The target is a TerB family tellurite resistance protein from Flavobacteriales.

Target sequence: MSIASYFESGETRQDKGHVKNLVLLAQADGHVSDEELVLIHRIGRHVGLTYSQIGEIIDDPHGYPVIPPVSKLERIEHMAHMADIIQADGVVDQKEMDLLGVFAIQIGFEDVADAHVEEILAMLKEDMDYEDIAEKLAKV

Starting nanobody, numbered sequentially along the chain: QVQLVESGGGLVQAEGSLRLSCLVSGDVFNVIFMGWYRQAPGKQREFVARILGRNKKDYADSVRGRFTISKDNSKKTLYLQMGSLQPEDTAVYYCRLIADGDYWGQGTQVTVSS

Computed backbone of the complex, before any changes:
Amino acid sequence: MSIASYFESGETRQDKGHVKNLVLLAQADGHVSDEELVLIHRIGRHVGLTYSQIGEIIDDPHGYPVIPPVSKLERIEHMAHMADIIQADGVVDQKEMDLLGVFAIQIGFEDVADAHVEEILAMLKEDMDYEDIAEKLAKV
Amino acid sequence: QVQLVESGGGLVQAEGSLRLSCLVSGDVFNVIFMGWYRQAPGKQREFVARILGRNKKDYADSVRGRFTISKDNSKKTLYLQMGSLQPEDTAVYYCRLIADGDYWGQGTQVTVSS
């Protein structure tokens, strides 16, 4: 553990755990598409990680524990990121869907049905922003 | 004004070897990945190999075990070492860099004779 990682904020550790899940999702069928790589970087940058931090996670996604978000709003936003990775190359793979269900439980949903996966996918196909998706579905 | 220039293509017999080079000129920051793609006559361009993260290498199934991608940061050069070449490897090979932009080289022809 480097001295820098020892002083990391809890928010940064949570963001790294989230991006690690995005990497694992993209790798679920054994191949990461160009589109998935670009999207992982866009999401990682949006949550505040540097390109160097994202690259380290891609090199080795192990050692980044999941820290469940506190609020339903945040959990749904993370689900929206993950669902967008799954559909990024235009093909929804069953292995990615299965792993998404595992991650839904890890981030704090009691049941995969409560994670709104199909609703999120539909809203993403309509080009709805992640934050708008989360706000809509957090009210349900 | 980022430019990618491929070299090292040519005519080679089956089971032969070639090394492709891609020189990156200009200042590039925030690299997402660099890689090689190829396009055979009458086919769509396909992925061959890429370097992502810091050093993670990924290969198309059709070339795994035969091709090796590498880079030399001091020379700003990406390489593709191609071994055990077969006629179906005949294509124009393109270098690609995705960073703050999406850059492609002009391509280099590889022809593998039977």

All structures here are computed, and the effect of each swap is inferred from those predictions rather than measured.

## Trial 1

Does R50I+L52I+G53N in CDR2 strengthen or weaken the complex with the target?

Prediction: It weakens it greatly. In the starting design, our baseline, binder R50 forms a salt bridge with target D34, hydrogen-bonds to the backbone of V32 and rests against L37. Binder L52 touches target L37 and I58, while G53 only grazes the surface. The variant has no reliable placement on the target. Isoleucine cannot supply R50's polar bonds, a plausible cause, but any of the swaps could contribute.

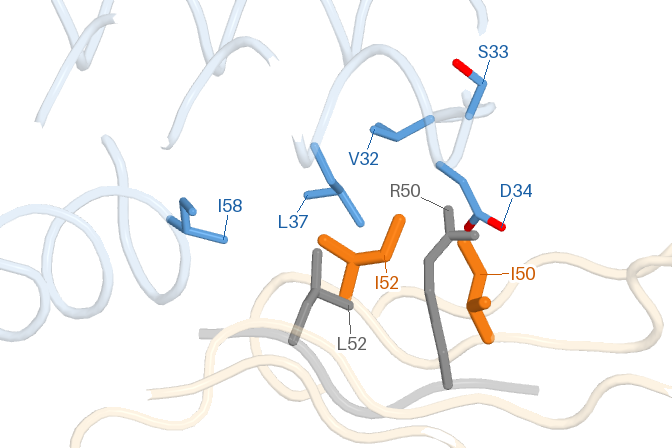
R50I and L52I near target V32, D34, L37 and I58, with old side chains gray, new ones orange and target residues blue. Dashes in these pictures mark polar contacts in a single prediction; the text goes by what most predictions agree on, which may be fewer bonds.

## Trial 2

If you try R50D in the binder, what would you anticipate for binding?

Prediction: A steep decline. The model no longer settles on a bound arrangement. Aspartate puts a negative charge where arginine paired with the negative target D34, and it cannot donate a hydrogen bond to the V32 backbone. Lost bonds and repulsion probably both count against it.

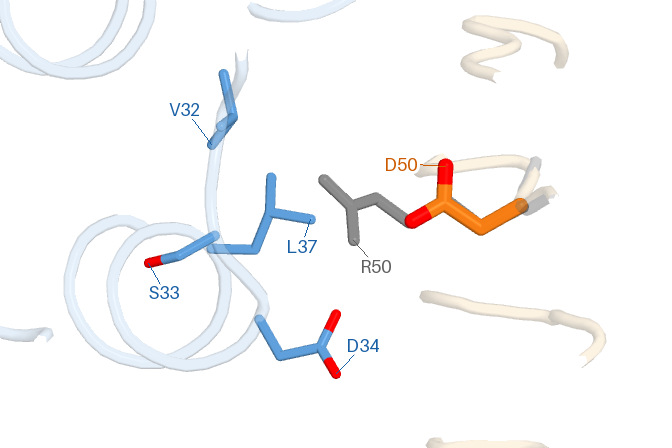
R50D overlaid on the earlier pose, near target V32, D34 and L37.

## Trial 3

For I32D+R54K+D58A, in which direction does binding move?

Prediction: Sharply downward. In the baseline, binder I32 in CDR1 lies against target L37 and H41. In CDR2, R54 forms a salt bridge with target E56 and a backbone hydrogen bond to D59, while binder D58 hardly meets the target. No dependable complex emerges after the swaps. Burying aspartate against a leucine is likely costly, though this trial cannot separate that from the other changes.

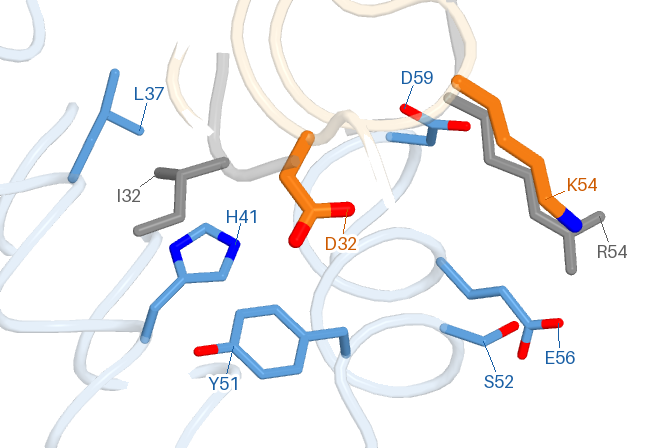
I32D and R54K overlaid on the earlier pose, near target L37, H41, E56 and D59.

## Trial 4

Could you tell me whether R50L loses or gains affinity relative to the baseline?

Prediction: It loses a great deal, and its position on the target becomes uncertain. Leucine could in principle keep arginine's contact with target L37, but it offers nothing to D34 or the V32 backbone. Since it brings no repelling charge, losing those polar bonds seems enough to undo the complex.

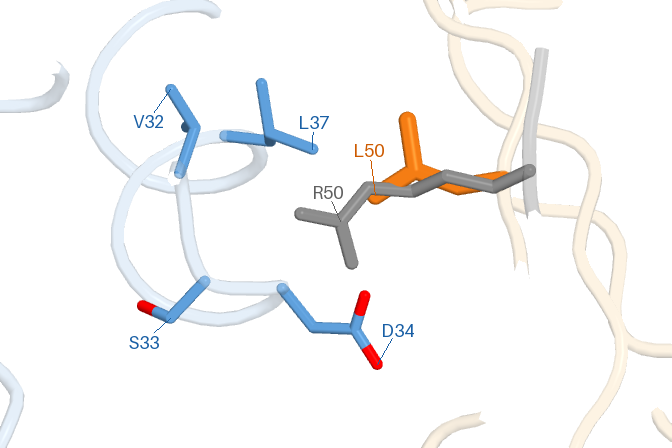
R50L near target V32, D34 and L37.

## Trial 5

Does N55G in CDR2 make the complex stronger or weaker?

Prediction: Stronger. Binder N55 only brushes target D59, and the glycine makes no lasting contact. Its neighbours shift: binder R54 now lies against target G55, giving up its salt bridge to E56 and its backbone hydrogen bond to D59, and binder L52 leaves target I58. These changes do not obviously explain a gain, although glycine may let the loop turn with less strain. N55G joins the baseline.

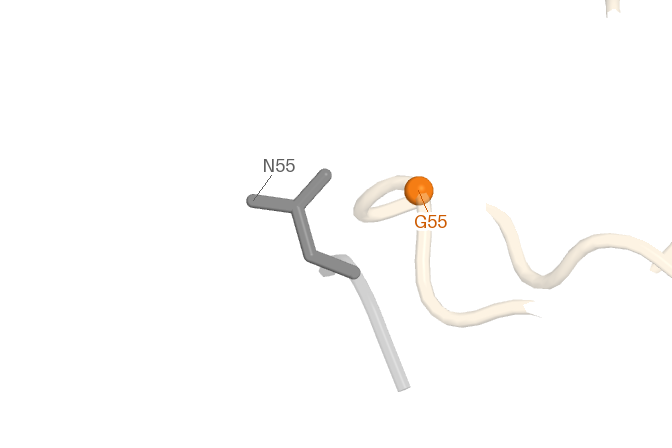
N55G, with no target residue close enough to be drawn.

## Trial 6

What would you expect R54L to do to binding?

Prediction: Essentially nothing. In the new baseline, binder R54 touches target G55, E56 and D59, with a salt bridge to D59. Leucine keeps the G55 and E56 contacts and drops those to D59. The bridge appears dispensable, perhaps because exposed charges are nearly as well satisfied by water. The baseline keeps R54.

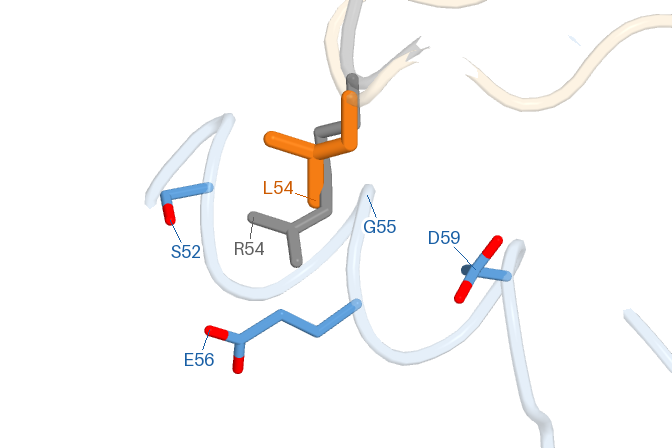
R54L near target G55, E56 and D59.

## Trial 7

Which way does V31F in CDR1 shift binding?

Prediction: Neither way to any clear degree. Neither valine nor phenylalanine at binder position 31 holds a consistent contact with the target, so the larger ring seems to have nothing to grip. The swap is not kept.

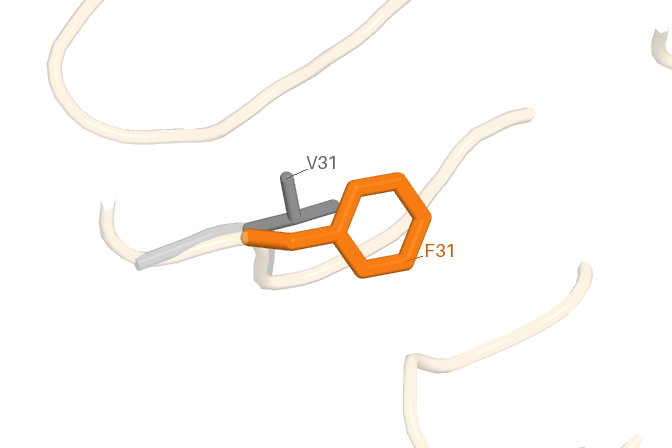
V31F, with no target residue near enough to appear.

## Trial 8

Does F33V+R50V+D100V gain or lose affinity against the baseline?

Prediction: It loses heavily. Binder F33 in CDR1 covers target D34 and L37, R50 bonds to D34 and V32, and D100 in CDR3 just reaches Y51. With valine at all three positions, the model finds no convincing way to dock the binder. The loss of R50 could suffice, judging by the earlier single swaps, so this says little about F33 or D100.

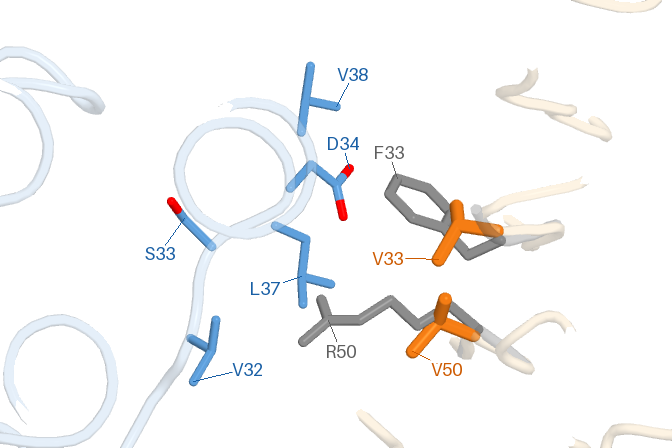
R50V and F33V overlaid on the earlier pose, near target V32, D34, L37 and V38.

## Trial 9

Does R96K in CDR3 tighten or loosen the complex?

Prediction: It loosens it severely. Binder R96 forms a salt bridge with target D34, the same residue that R50 engages. Lysine keeps the positive charge, yet no trustworthy pose remains. Arginine's longer reach and flat, hydrogen-bonding guanidinium group may matter as much as its charge.

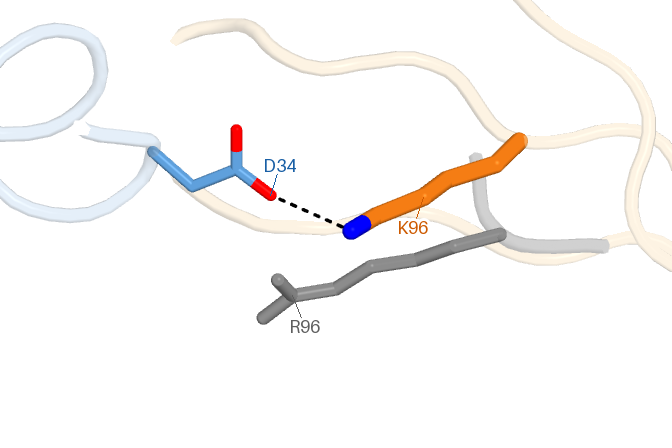
R96K beside target D34.

## Trial 10

If you try V31F+R54L+I98R, how should binding respond?

Prediction: With an improvement. Binder F31 now grazes target Y51, and L54 rests on target G55 and E56 without the bridge to D59. In CDR3, I98 scarcely reached target V38, whereas R98 lies against it, though close to the like charge of target R42.

Arginine's long hydrocarbon stem may cover V38 better. V31F and R54L were each neutral alone, which points toward I98R, but it is not tested alone and the swaps may act together. All three enter the baseline.

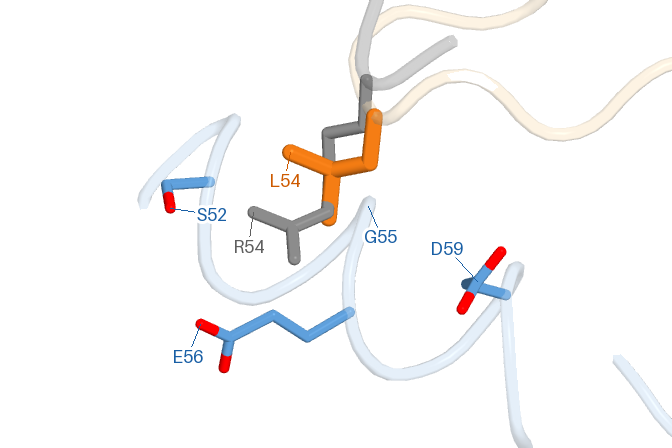
R54L near target S52, G55, E56 and D59.

## Trial 11

For N30D in CDR1, does binding go up or down?

Prediction: Up. Binder residue 30 sits against target Y51 both before and after, so the contacts do not explain the gain. Aspartate is nearly the same shape as asparagine, which suggests that its charge helps, either in approaching the target or in shaping the loop. N30D is carried forward.

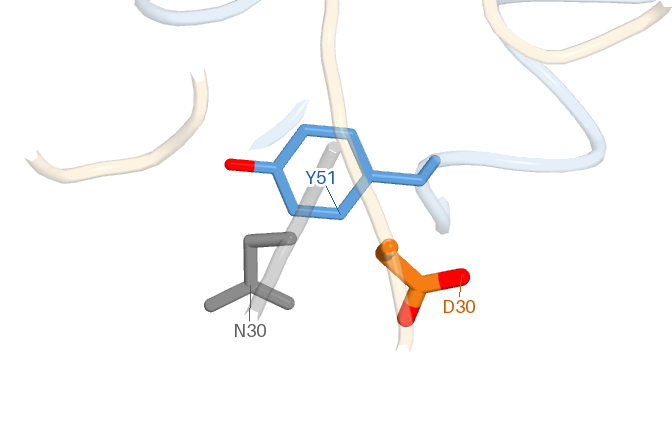
N30D beside target Y51.

## Trial 12

Relative to the baseline, is affinity lost or gained with R96L?

Prediction: Much is lost. The salt bridge from binder R96 to target D34 disappears, and leucine finds no stable contact in its place. A short nonpolar side chain has little to offer a carboxylate, which probably leaves D34 less well satisfied within the interface.

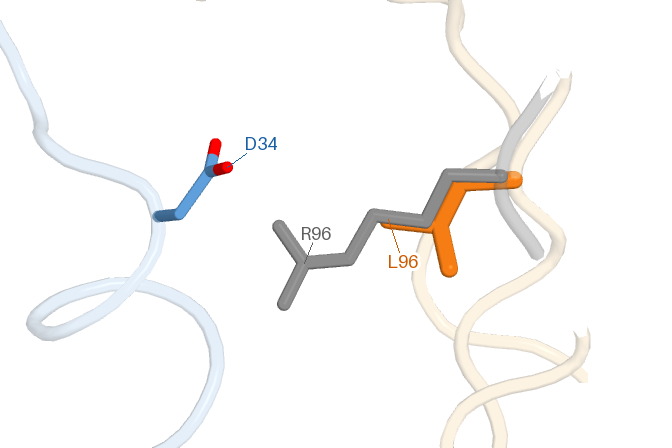
R96L beside target D34.

## Trial 13

Does D30N+G53L+A99Q strengthen the complex or weaken it?

Prediction: It weakens it greatly. In the baseline, binder D30 touches target Y51, A99 in CDR3 only skims it, and G53 has no persistent contact. The variant cannot be placed with confidence. D30N undoes a gain, but earlier designs docked with asparagine there, so the other swaps likely contribute. Leucine at 53 might crowd the target or distort CDR2.

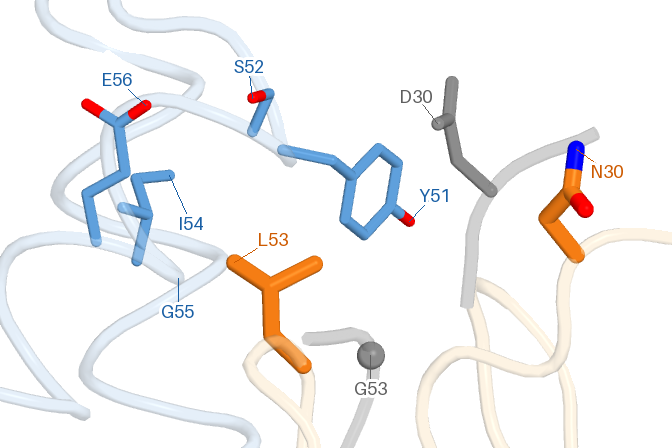
D30N and G53L overlaid on the earlier pose, near target Y51, S52, I54, G55 and E56.

## Trial 14

What would you anticipate from R96K on the current baseline?

Prediction: A large decline. This time the binder stays docked, K96 keeps the salt bridge to target D34, and binder L52 regains contact with target I58. The contacts alone therefore do not account for the drop. As in trial 9, charge seems insufficient, and D34 may need arginine's particular geometry.

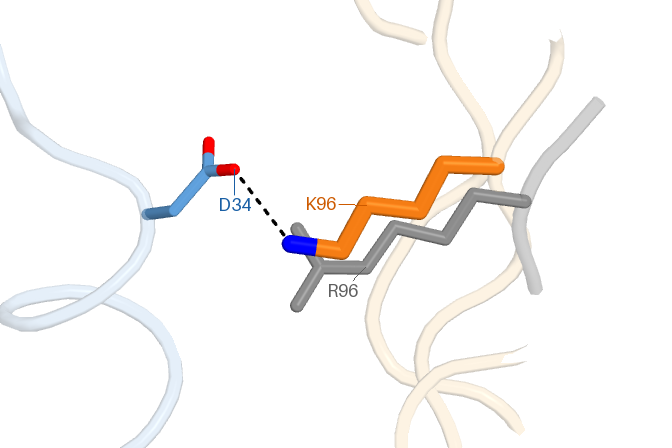
R96K next to target D34.

## Trial 15

In which direction does I32W+R50M+R96I move binding?

Prediction: Far downward. Binder I32 fits against target L37, V38 and H41, while R50 and R96 both pair with D34. The variant yields no credible bound pose. Neither methionine nor isoleucine can form a salt bridge, and every single swap of either arginine has been costly, so the effect of the bulky tryptophan cannot be read here.

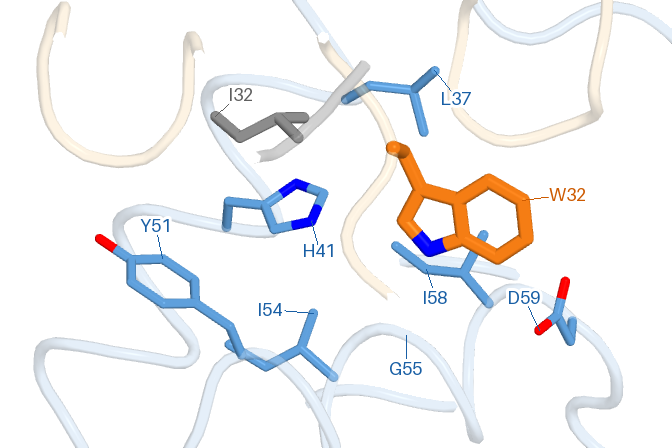
I32W near target L37, H41, Y51 and I58.

## Trial 16

Could you say whether I32L gains or loses affinity compared with the baseline?

Prediction: It loses a lot. Binder L32 still meets target V38 and H41, but trades isoleucine's contact with L37 for one with Y51. The two side chains are equally large and similarly hydrophobic, differing in where they branch. This patch therefore appears to select for shape, with the L37 contact probably important.

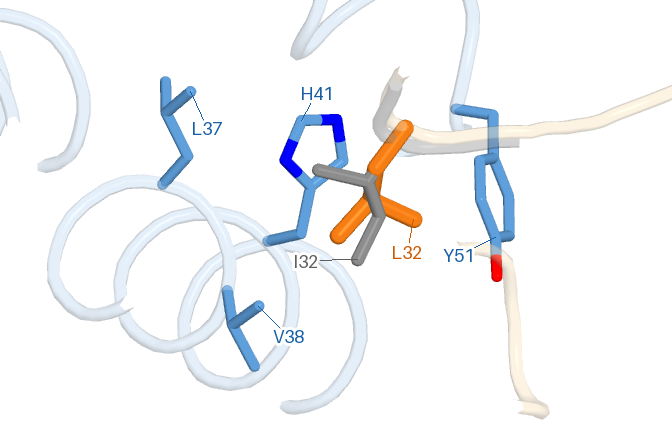
I32L near target L37, V38, H41 and Y51.

## Trial 17

Is the complex strengthened or weakened by D30N+F33M+R50L?

Prediction: Greatly weakened. The swaps alter binder D30 at target Y51, replace the F33 ring over D34 and L37, and remove R50's bonds to D34 and V32. The model cannot fix the binder's position. R50L alone had that effect in trial 4, so methionine's suitability at 33 remains open.

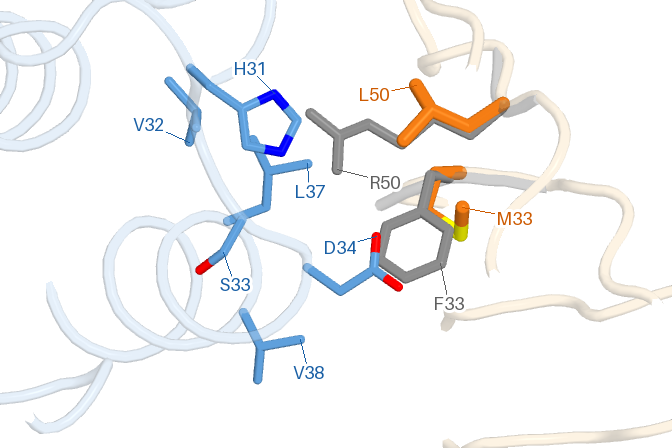
R50L and F33M overlaid on the earlier pose, near target V32, D34, L37 and V38.

## What this target wants

The best design comes from trial 11 and carries N30D+V31F+R54L+N55G+I98R. Its interface is confidently modelled, and it is predicted to bind far better than the start.

Final sequence: QVQLVESGGGLVQAEGSLRLSCLVSGDVFDFIFMGWYRQAPGKQREFVARILGLGKKDYADSVRGRFTISKDNSKKTLYLQMGSLQPEDTAVYYCRLRADGDYWGQGTQVTVSS

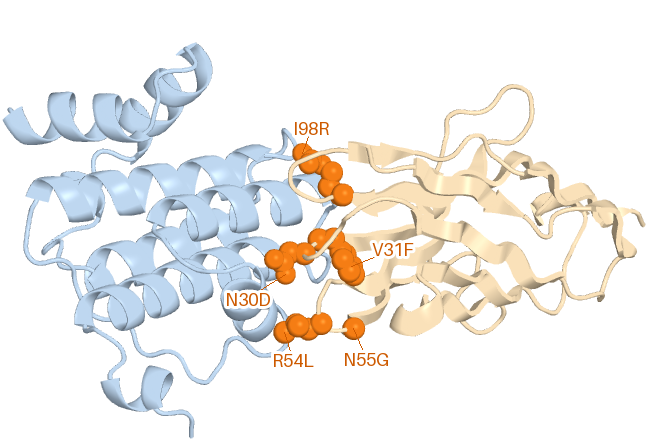
The whole final complex, with the target pale blue, the binder pale orange and side chains that differ from the start as orange spheres.

Above all, the predictions favor surrounding target D34 with polar partners: salt bridges from binder R50 and R96, and a hydrogen bond from framework Y37, which no trial changes. R50 also holds the target's V32 backbone.

Beside this cluster, they favor a close nonpolar fit to the helix bearing target L37, V38 and H41. Binder I32 is the best-supported choice there. F33 and L52 also cover L37, though neither is tested alone.

The edges appear more forgiving. The predictions favor aspartate at binder 30, against target Y51, and glycine at binder 55. Binder D100 also hydrogen-bonds to Y51 in the final model. Position 31 accepts valine or phenylalanine, and 54 accepts arginine or leucine. R98, against target V38, is supported only as part of a combination.

The predictions argue against acidic or nonpolar residues at binder 50, lysine or leucine at 96, and leucine at 32. At these central positions, even a swap that preserves charge or size can bring a large predicted loss of binding.